Side-chain substitutions in a minibinder against an Akkermansia tail terminator

The target was a tail terminator protein from Akkermansia, or possibly one domain of it. Its binding site consisted mostly of loops, bordered by strand and helix residues, and mixed aliphatic and aromatic side chains with polar groups.

Target sequence: MMTQADCLIKAVIACLKARFRKDRGNTERGIPDGFPVPLKMAVDEDREGKEYALFQAAEMEEIVAGYCTYHAGISVELHLDANDRTADEIRMLQAWMEERLKEVDRAGLNAVESPRPYRNFLVIGKVRLGPAQDAAAEEGAFAVTWKMTVPVQF

Starting minibinder, 94 residues: SNKETLQEILSKLSPDSQELLLQGLKKNTKKVMIQKGLDPKGYELDPGKVTVLKAFTEPSKDDPNIYYLPVHFRVLTPEGNILDAETFVELEKQ

This is the structural model for those sequences.
């Protein structure tokens, strides 16, 4: 069963994928259909690739008791293979992800269709993105994280 | 003691906040319908069937430019059900 936070995170990913697809034809990125690494909600055990963007629920802070309202935290970690990519490519991919994360907003998230109105969410205010921060990474890897905060009523 | 109508509340809001409030009224009515064993499928909000029971503004404890508008409301559905629900809108101070 999908948690309420999982529904919100899936909506964030859907908004990002839609924007990445619209970036089709951007020669600076050379990526016709989307972002070059998969957007995941869980790291599977086989870890087929070293490169992915991981979206996970973070802290849920209640706004007002009795309204099912929260500042919902979403952690976004971008993992890239520094052995396979130049520093310029890493900077470009980090900047591209950050630009699209900054564009995730209330209207876009609330437009994502949900099959279950009761367990749906409504973004009730401004989506906020914290600054990029380095994340722990193995030798030969690059990792950066952002925290997105979404004021939401479930 | 100082009940505002839904239209009065809407008239004070930006177009984006008006849409958010209307979405919240619809969403939370459907949520209450499900909780009471009613079928929410096909329900469309009729603002003329909404009575505001209580609405107030509340500043955010975390951001001085943010305040909240909880709205307690009653809706009369086309099927004749009377449902009470609550919705919540975040507003920015200009």
């Amino acid at each position: 069963m999908m948690t309420q936070a999982d529904c919100l995170i899936k909506a964030v990913i859907a908004c990002l994928k839609a924007r990445f697809r619209k970036d089709r034809g951007n020669t600076e990125r050379g990526i016709p259909d989307g972002f070059p690494v998969p957007l995941k909600m869980a790291v599977d055990e086989d870890r087929e690739g070293k490169e992915y963007a991981l979206f996970q629920a973070a802290e849920m802070e209640e706004i007002v008791a009795g309204y099912c309202t929260y500042h919902a935290g979403i952690s976004v970690e971008l993992h890239l293979d520094a052995n396979d990519r130049t520093a310029d490519e890493i900077r470009m991919l980090q900047a591209w992800m950050e630009e699209r994360l900054k564009e995730v907003d209330r209207a876009g998230l609330n437009a994502v269709e949900s099959p279950r109105p009761y367990r749906n969410f409504l973004v009730i205010g401004k989506v906020r993105l914290g600054p990029a921060q380095d994340a722990a990474a193995e030798e030969g890897a690059f990792a950066v994280t952002w925290k997105m905060t979404v004021p939401v009523q479930f | 003691s100082n009940k505002e109508t839904l239209q009065e509340i809407l008239s004070k809001l930006s177009p984006d906040s008006q849409e958010l409030l209307l979405q919240g009224l619809k969403k939370n009515t459907k949520k209450v319908m499900i909780q009471k064993g009613l079928d929410p499928k096909g329900y469309e909000l009729d603002p003329g069937k909404v009575t505001v029971l209580k609405a107030f503004t509340e500043p955010s404890k975390d951001d001085p430019n943010i305040y909240y508008l909880p709205v307690h409301f009653r809706v009369l559905t086309p099927e004749g059900n009377i449902l009470d629900a609550e919705t919540f809108v975040e507003l920015e101070k200009q």

All structures and changes in binding described here were predicted by computation, and none was measured.

In the starting design, the binder's second helix lay against target Tyr118, Phe121 and Leu122 and the target's C-terminal Gln153 and Phe154. The binder's second and third strands covered target Ile63, Tyr67 and Ile124. Each round compared a variant with the baseline, meaning the best design up to that point.

In round 1, variant D63N was predicted to preserve affinity. Binder Asp63, in a loop, had formed a salt bridge with target Arg128, whereas the neutral asparagine made no lasting contact. The bridge probably contributed little, as is common for ion pairs exposed to water. The baseline was unchanged.

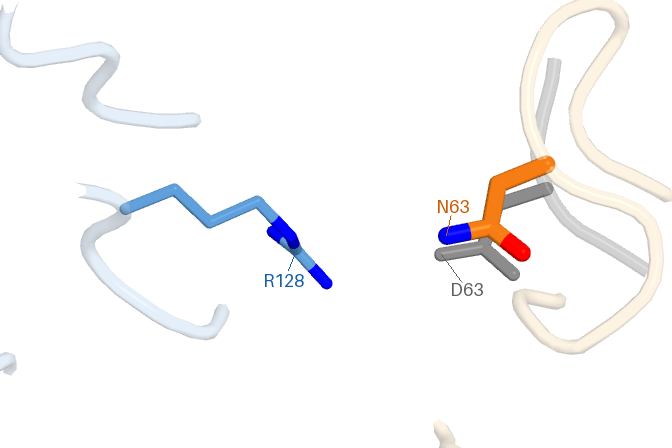
D63N beside target Arg128, with the old side chain in gray, the new one in orange and the target in blue. In every panel, a dashed line is a polar contact in that particular model; the text counts only contacts that most of the models share.

Round 2 tested E90V, which was expected to bind less tightly than the baseline and was set aside. Binder Glu90, in the third strand, had made a backbone-to-backbone hydrogen bond with target Ile124, rested against Gly125 and hydrogen-bonded to the backbone of Lys126. The variant could not be placed reliably on the target. One possible reason was that valine, short and branched close to the backbone, fitted this spot poorly.

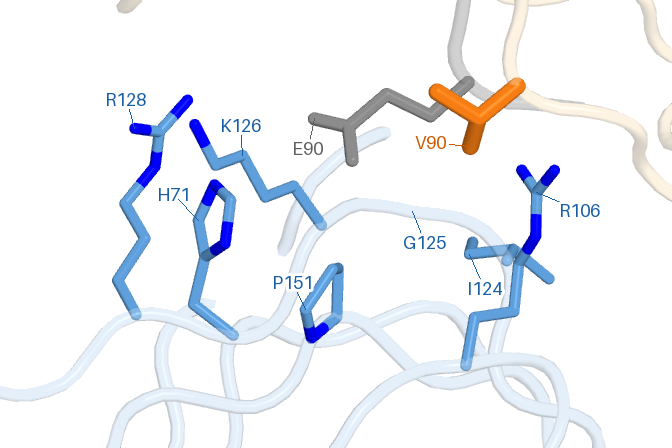
E90V with target Ile124, Gly125, Lys126 and neighboring residues.

In round 3, L20W was expected to weaken binding. Leu20, on the binder's second helix, had nestled among target Arg106, Leu122 and Ile124. With tryptophan, no dependable binding geometry emerged, suggesting that the indole was too large for the space. Leucine was retained.

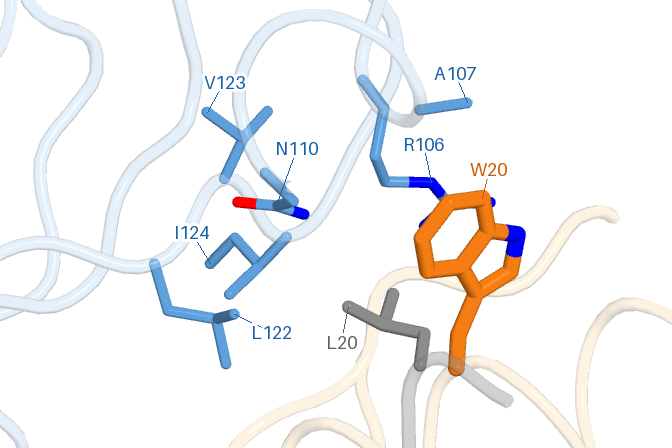
L20W with target residues including Arg106, Leu122 and Ile124.

Round 4 combined T87N and E90L in the third strand, and the predicted affinity held steady. Binder position 87 only grazed the target with either side chain. Leu90 gave up the hydrogen bonds of the glutamate but lay against target Ile124. Elsewhere, binder Tyr68 reached target Val64, and the salt bridge to target Arg128 disappeared. Nonpolar contact may have offset the polar losses. Neither substitution was kept.

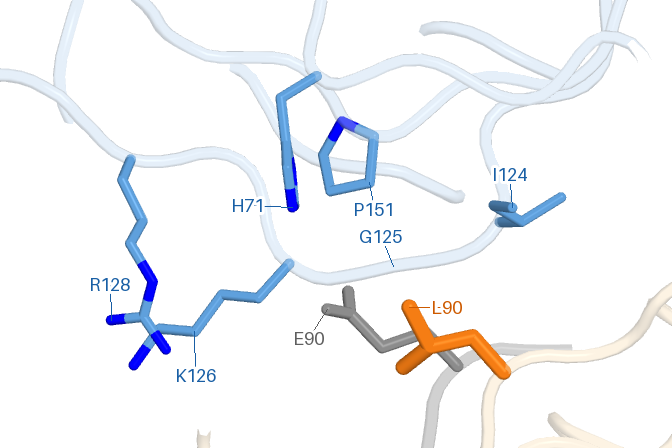
E90L with target His71, Ile124, Gly125, Lys126, Arg128 and Pro151.

In round 5, the computed result for H72K was weaker binding. His72, in the binder's second strand, had both packed against target Tyr67 and hydrogen-bonded to it. The lysine variant had no well-defined position on the target and was dropped. A flexible, charged chain probably could not replace a ring that offered a flat surface and a hydrogen-bonding group together.

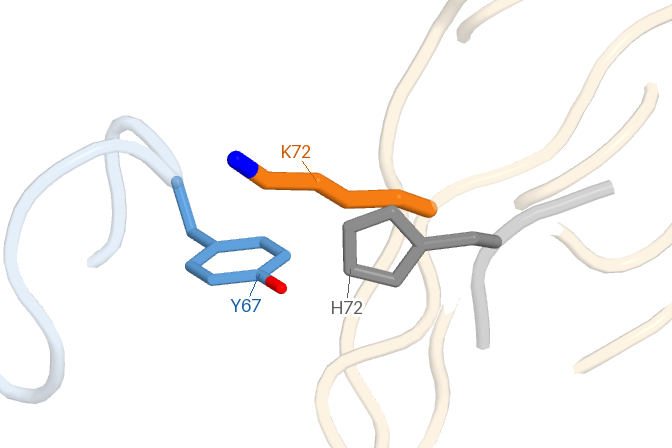
H72K beside target Tyr67.

With K61M in round 6, the modelled grip on the target neither tightened nor loosened. Neither lysine nor methionine made a persistent contact from this binder loop, so removing the charge apparently mattered little. Lys61 stayed.

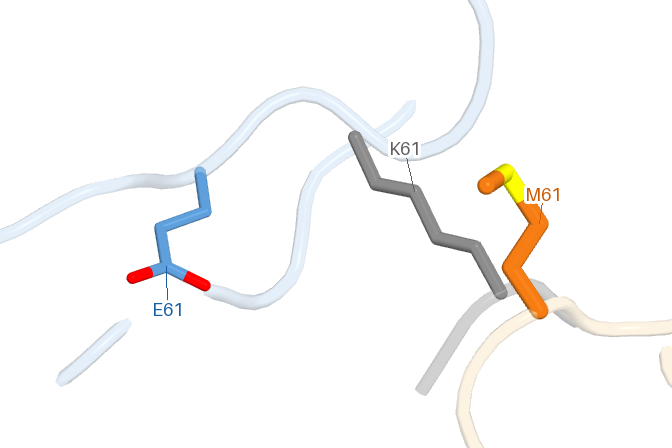
K61M on the binder, near Glu61 of the target.

In round 7, variant E90L alone was predicted to be affinity-preserving. As in round 4, leucine exchanged the hydrogen bonds for contact with target Ile124, binder Tyr68 met target Val64, and binder Asp63 lost its salt bridge. T87N had therefore probably made little difference. The contrast with valine suggested that side-chain shape mattered here and that a negative charge was dispensable. The baseline kept Glu90.

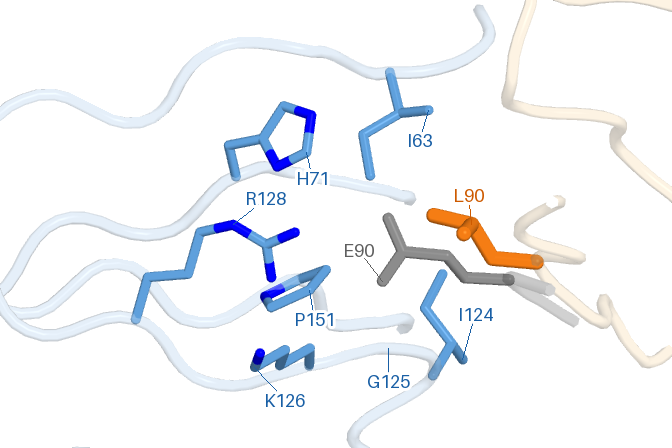
E90L with target residues including Ile63, Ile124, Gly125 and Lys126.

The G24W variant of round 8 was expected to bind less tightly than the baseline. Binder Gly24, in the second helix, had just brushed target Leu122, and the variant yielded no trustworthy complex. Glycine may have allowed the helix a close approach that tryptophan obstructed. The substitution was rejected.

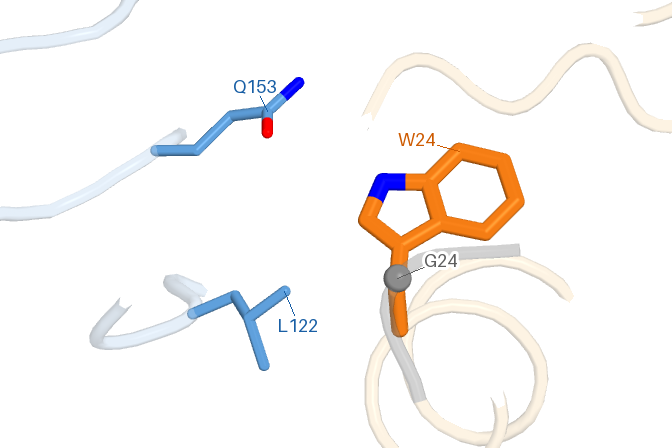
G24W with target Leu122 and Gln153.

In round 9, N28G was expected to weaken binding. Binder Asn28, a turn farther along the helix, had hydrogen-bonded to target Gln153. The placement of the variant was uncertain, but glycine lacks the amide and also tends to destabilize helices, and either effect could have contributed. Asn28 remained.

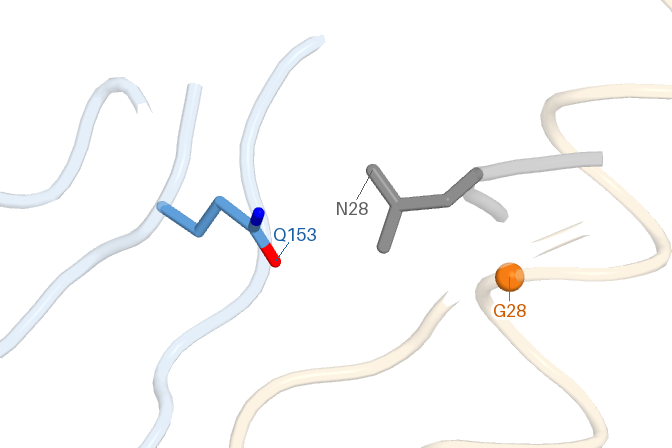
N28G beside target Gln153.

For the F88V variant in round 10, predicted affinity improved greatly. Binder Phe88, in the third strand, had touched target Ile63, Val64, Tyr67, Thr69 and Ile124. Valine kept only the contacts with Tyr67, Thr69 and Ile124, but binder Phe56 now reached target Tyr67, and binder Tyr68 reached target Val64 and Ile124. The phenyl ring may have propped the surfaces apart, whereas valine, compact and well suited to a strand, let its neighbors settle against the target. F88V entered the baseline.

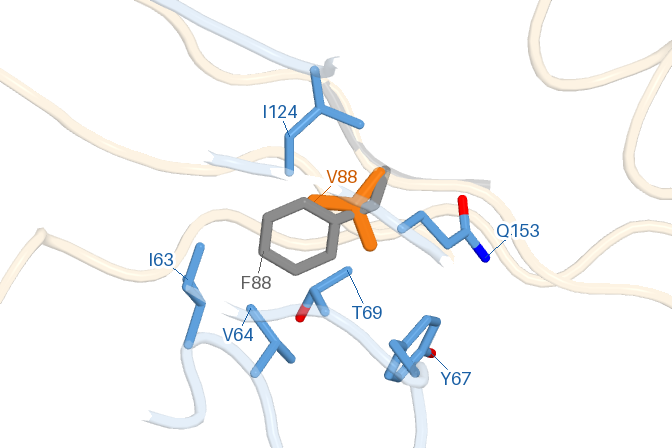
F88V with target Ile63, Val64, Tyr67, Thr69, Ile124 and Gln153.

In round 11, the computation for K27F gave tighter binding. In the baseline, Lys27 of the binder's second helix lay against target Arg119, Phe121 and Leu122 and hydrogen-bonded to the backbone of Phe121. Phenylalanine lost that bond but kept the packing and extended it to target Asn120 and Phe154. A broad nonpolar ring plausibly suited this partly aromatic patch, enough to outweigh the loss of contact between binder Tyr68 and target Val64 and Ile124. K27F was carried forward with F88V.

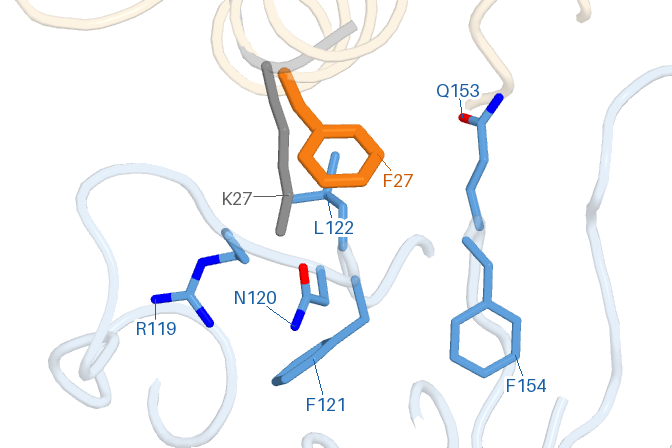
K27F with target Arg119, Asn120, Phe121, Leu122, Gln153 and Phe154.

Round 12 paired F27T with K31H, and the modelled grip loosened. Thr27 touched only target Leu122. Binder Lys31, on the same helix, had lain against target Phe154 and hydrogen-bonded to its backbone, whereas histidine merely skimmed target Tyr118. Binder Leu20 also lost contact with target Ile124, although binder Gln23 gained a hydrogen bond to target Arg106. Both substitutions removed interactions, so the decline could not be assigned to either alone. Both were discarded.

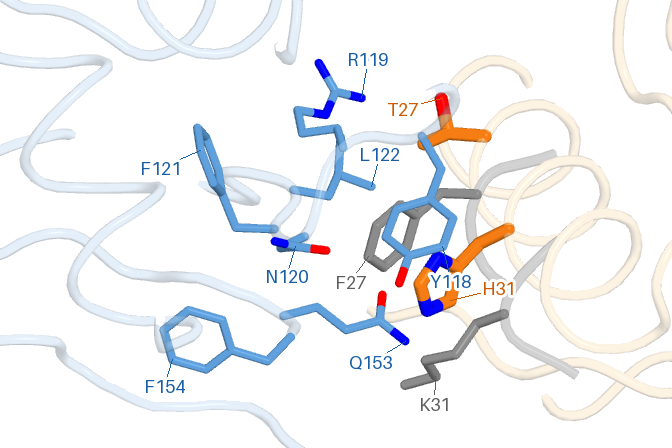
F27T and K31H with target residues including Tyr118, Phe121, Leu122 and Phe154.

In round 13, variant Y68M was predicted to lower affinity. Binder Tyr68, in the second strand, had rested on target Ile63, and methionine touched both Ile63 and Val64. Binder Glu90 gained contact with target Pro151, while binder Pro70 lost contact with target Val64. These exchanges did not clearly explain the result, and tyrosine was retained.

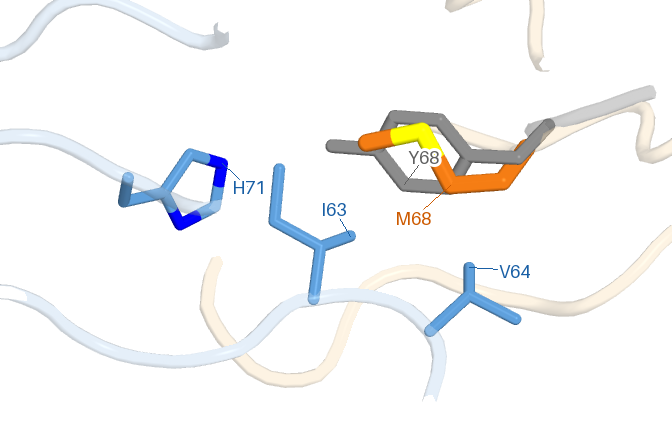
Y68M with target Ile63, Val64 and His71.

The T57V variant of round 14 was expected to bind about as well as the baseline. Position 57, in the binder's first strand, did not consistently engage the target with either residue, which fitted its indifference to a methyl group in place of a hydroxyl. The substitution was not adopted.

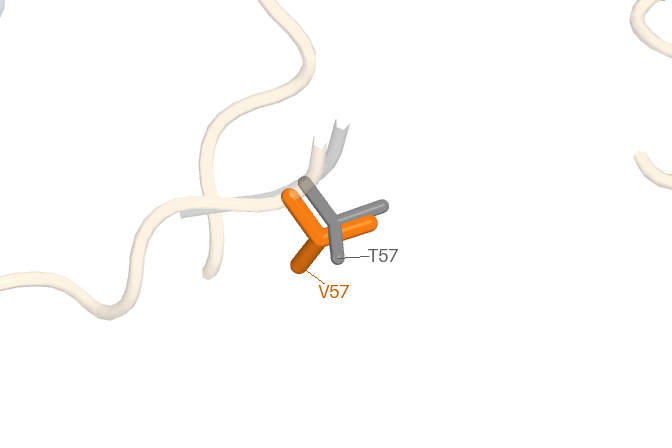
T57V, with no target residue near enough to be drawn.

In round 15, F27W and Y67F together were expected to leave binding essentially as it was. Trp27 maintained packing with target Phe121, Leu122 and Phe154 and added Gln153. It no longer packed against target Arg119 or Asn120, but hydrogen-bonded to the Arg119 backbone. Binder Gln23 and Pro40 also met target Leu122 and Pro117, respectively. The binder's own residue 67, in the second strand, had no stable target contact before or after. Position 27 thus seemed to accept a larger aromatic ring without further benefit, and the baseline stood.

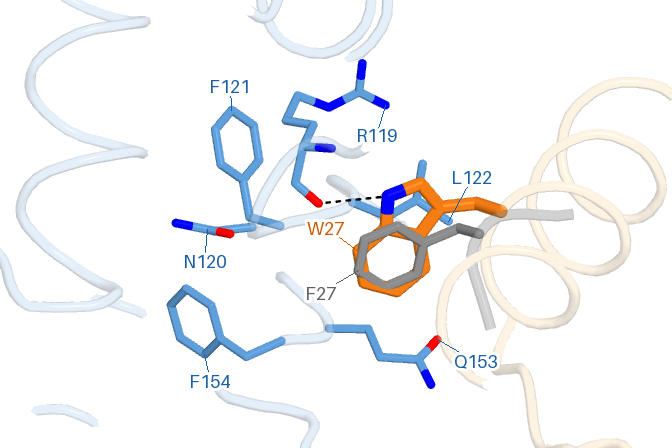
F27W with target Arg119, Asn120, Phe121, Leu122, Gln153 and Phe154.

For the E90D variant in round 16, predicted affinity declined sharply. Aspartate preserved the backbone pairing with target Ile124 and the contact with Gly125, but lost the hydrogen bond to the Lys126 backbone. Binder Val88 gained contact with target Val64. Leucine had shed the same bond without penalty on an earlier baseline, so its loss was probably only part of the explanation. The shorter acid may have held a charge near the interface without a partner, while offering none of leucine's nonpolar surface. Glu90 was kept.

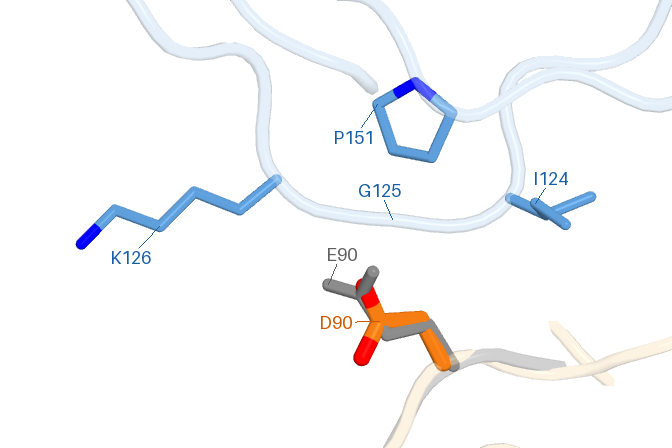
E90D with target Ile124, Gly125, Lys126 and Pro151.

Round 17 introduced P70I and V89I, for which tighter binding was computed. Ile70, in the binder's second strand, touched target Val64 and Tyr67 just as proline had, and residue 89, in the third strand, still only grazed target Ile124. The contacts therefore left the gain unexplained. Isoleucine might have filled the space better or made a more regular strand than proline, but neither substitution was tested alone. Both joined the baseline.

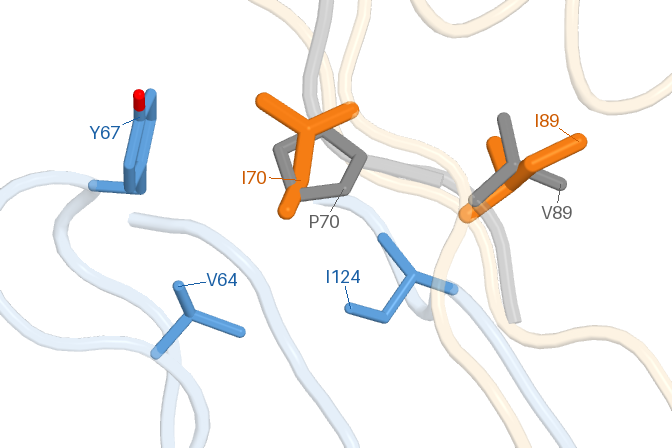
P70I and V89I with target Val64, Tyr67 and Ile124.

With E86P in round 18, the predicted grip was neither tighter nor looser. Binder Glu86, in the third strand, had leaned on target Tyr67. Proline kept that contact, and its backbone gained a hydrogen bond to target Gln153, apparently without net benefit. The substitution was not carried forward.

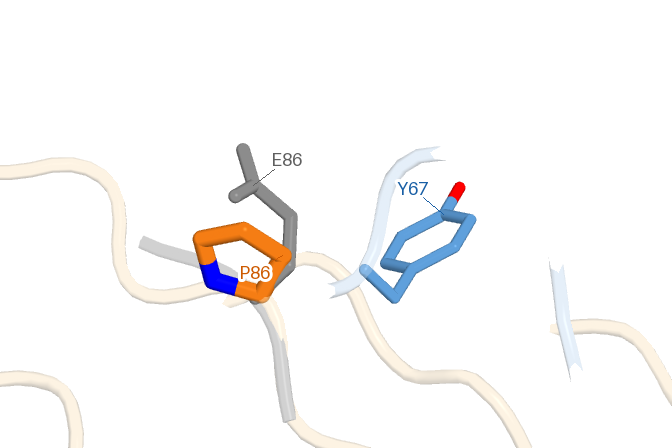
E86P beside target Tyr67.

The best design overall was the baseline established in round 17, carrying K27F, P70I, F88V and V89I. It was predicted to bind far better than the starting design, and its interface was modelled with confidence.

Final sequence: SNKETLQEILSKLSPDSQELLLQGLKFNTKKVMIQKGLDPKGYELDPGKVTVLKAFTEPSKDDPNIYYLIVHFRVLTPEGNILDAETVIELEKQ

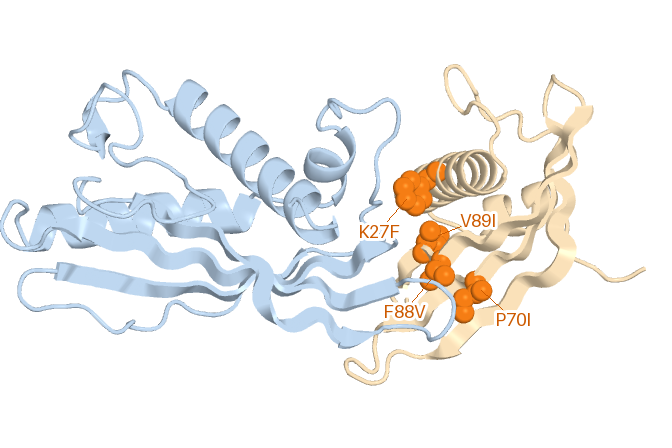
The whole final complex, with the target in pale blue, the binder in pale orange and the side chains that differ from the start as orange spheres.

On the binder's second helix, the predictions favored an aromatic ring at position 27 against target Phe121, Leu122 and Phe154, with a moderately sized leucine at position 20 against target Arg106 and Ile124. They also favored keeping binder Asn28 and Lys31, which hydrogen-bonded to the end of the target chain, although Lys31 was never changed alone. Tryptophan at position 20 or 24 and glycine at position 28 were choices to avoid.

On the binder's strands, the predictions favored a compact valine over phenylalanine at position 88, facing target Tyr67, Thr69 and Ile124. Around it they supported binder Tyr68 against target Ile63, binder His72 against target Tyr67, and the isoleucine pair at positions 70 and 89. Methionine at 68 and lysine at 72 were disfavored. Position 90 accepted either a glutamate that reached the backbone of target Lys126 or a leucine that lay against target Ile124, whereas valine and especially aspartate were predicted to weaken binding.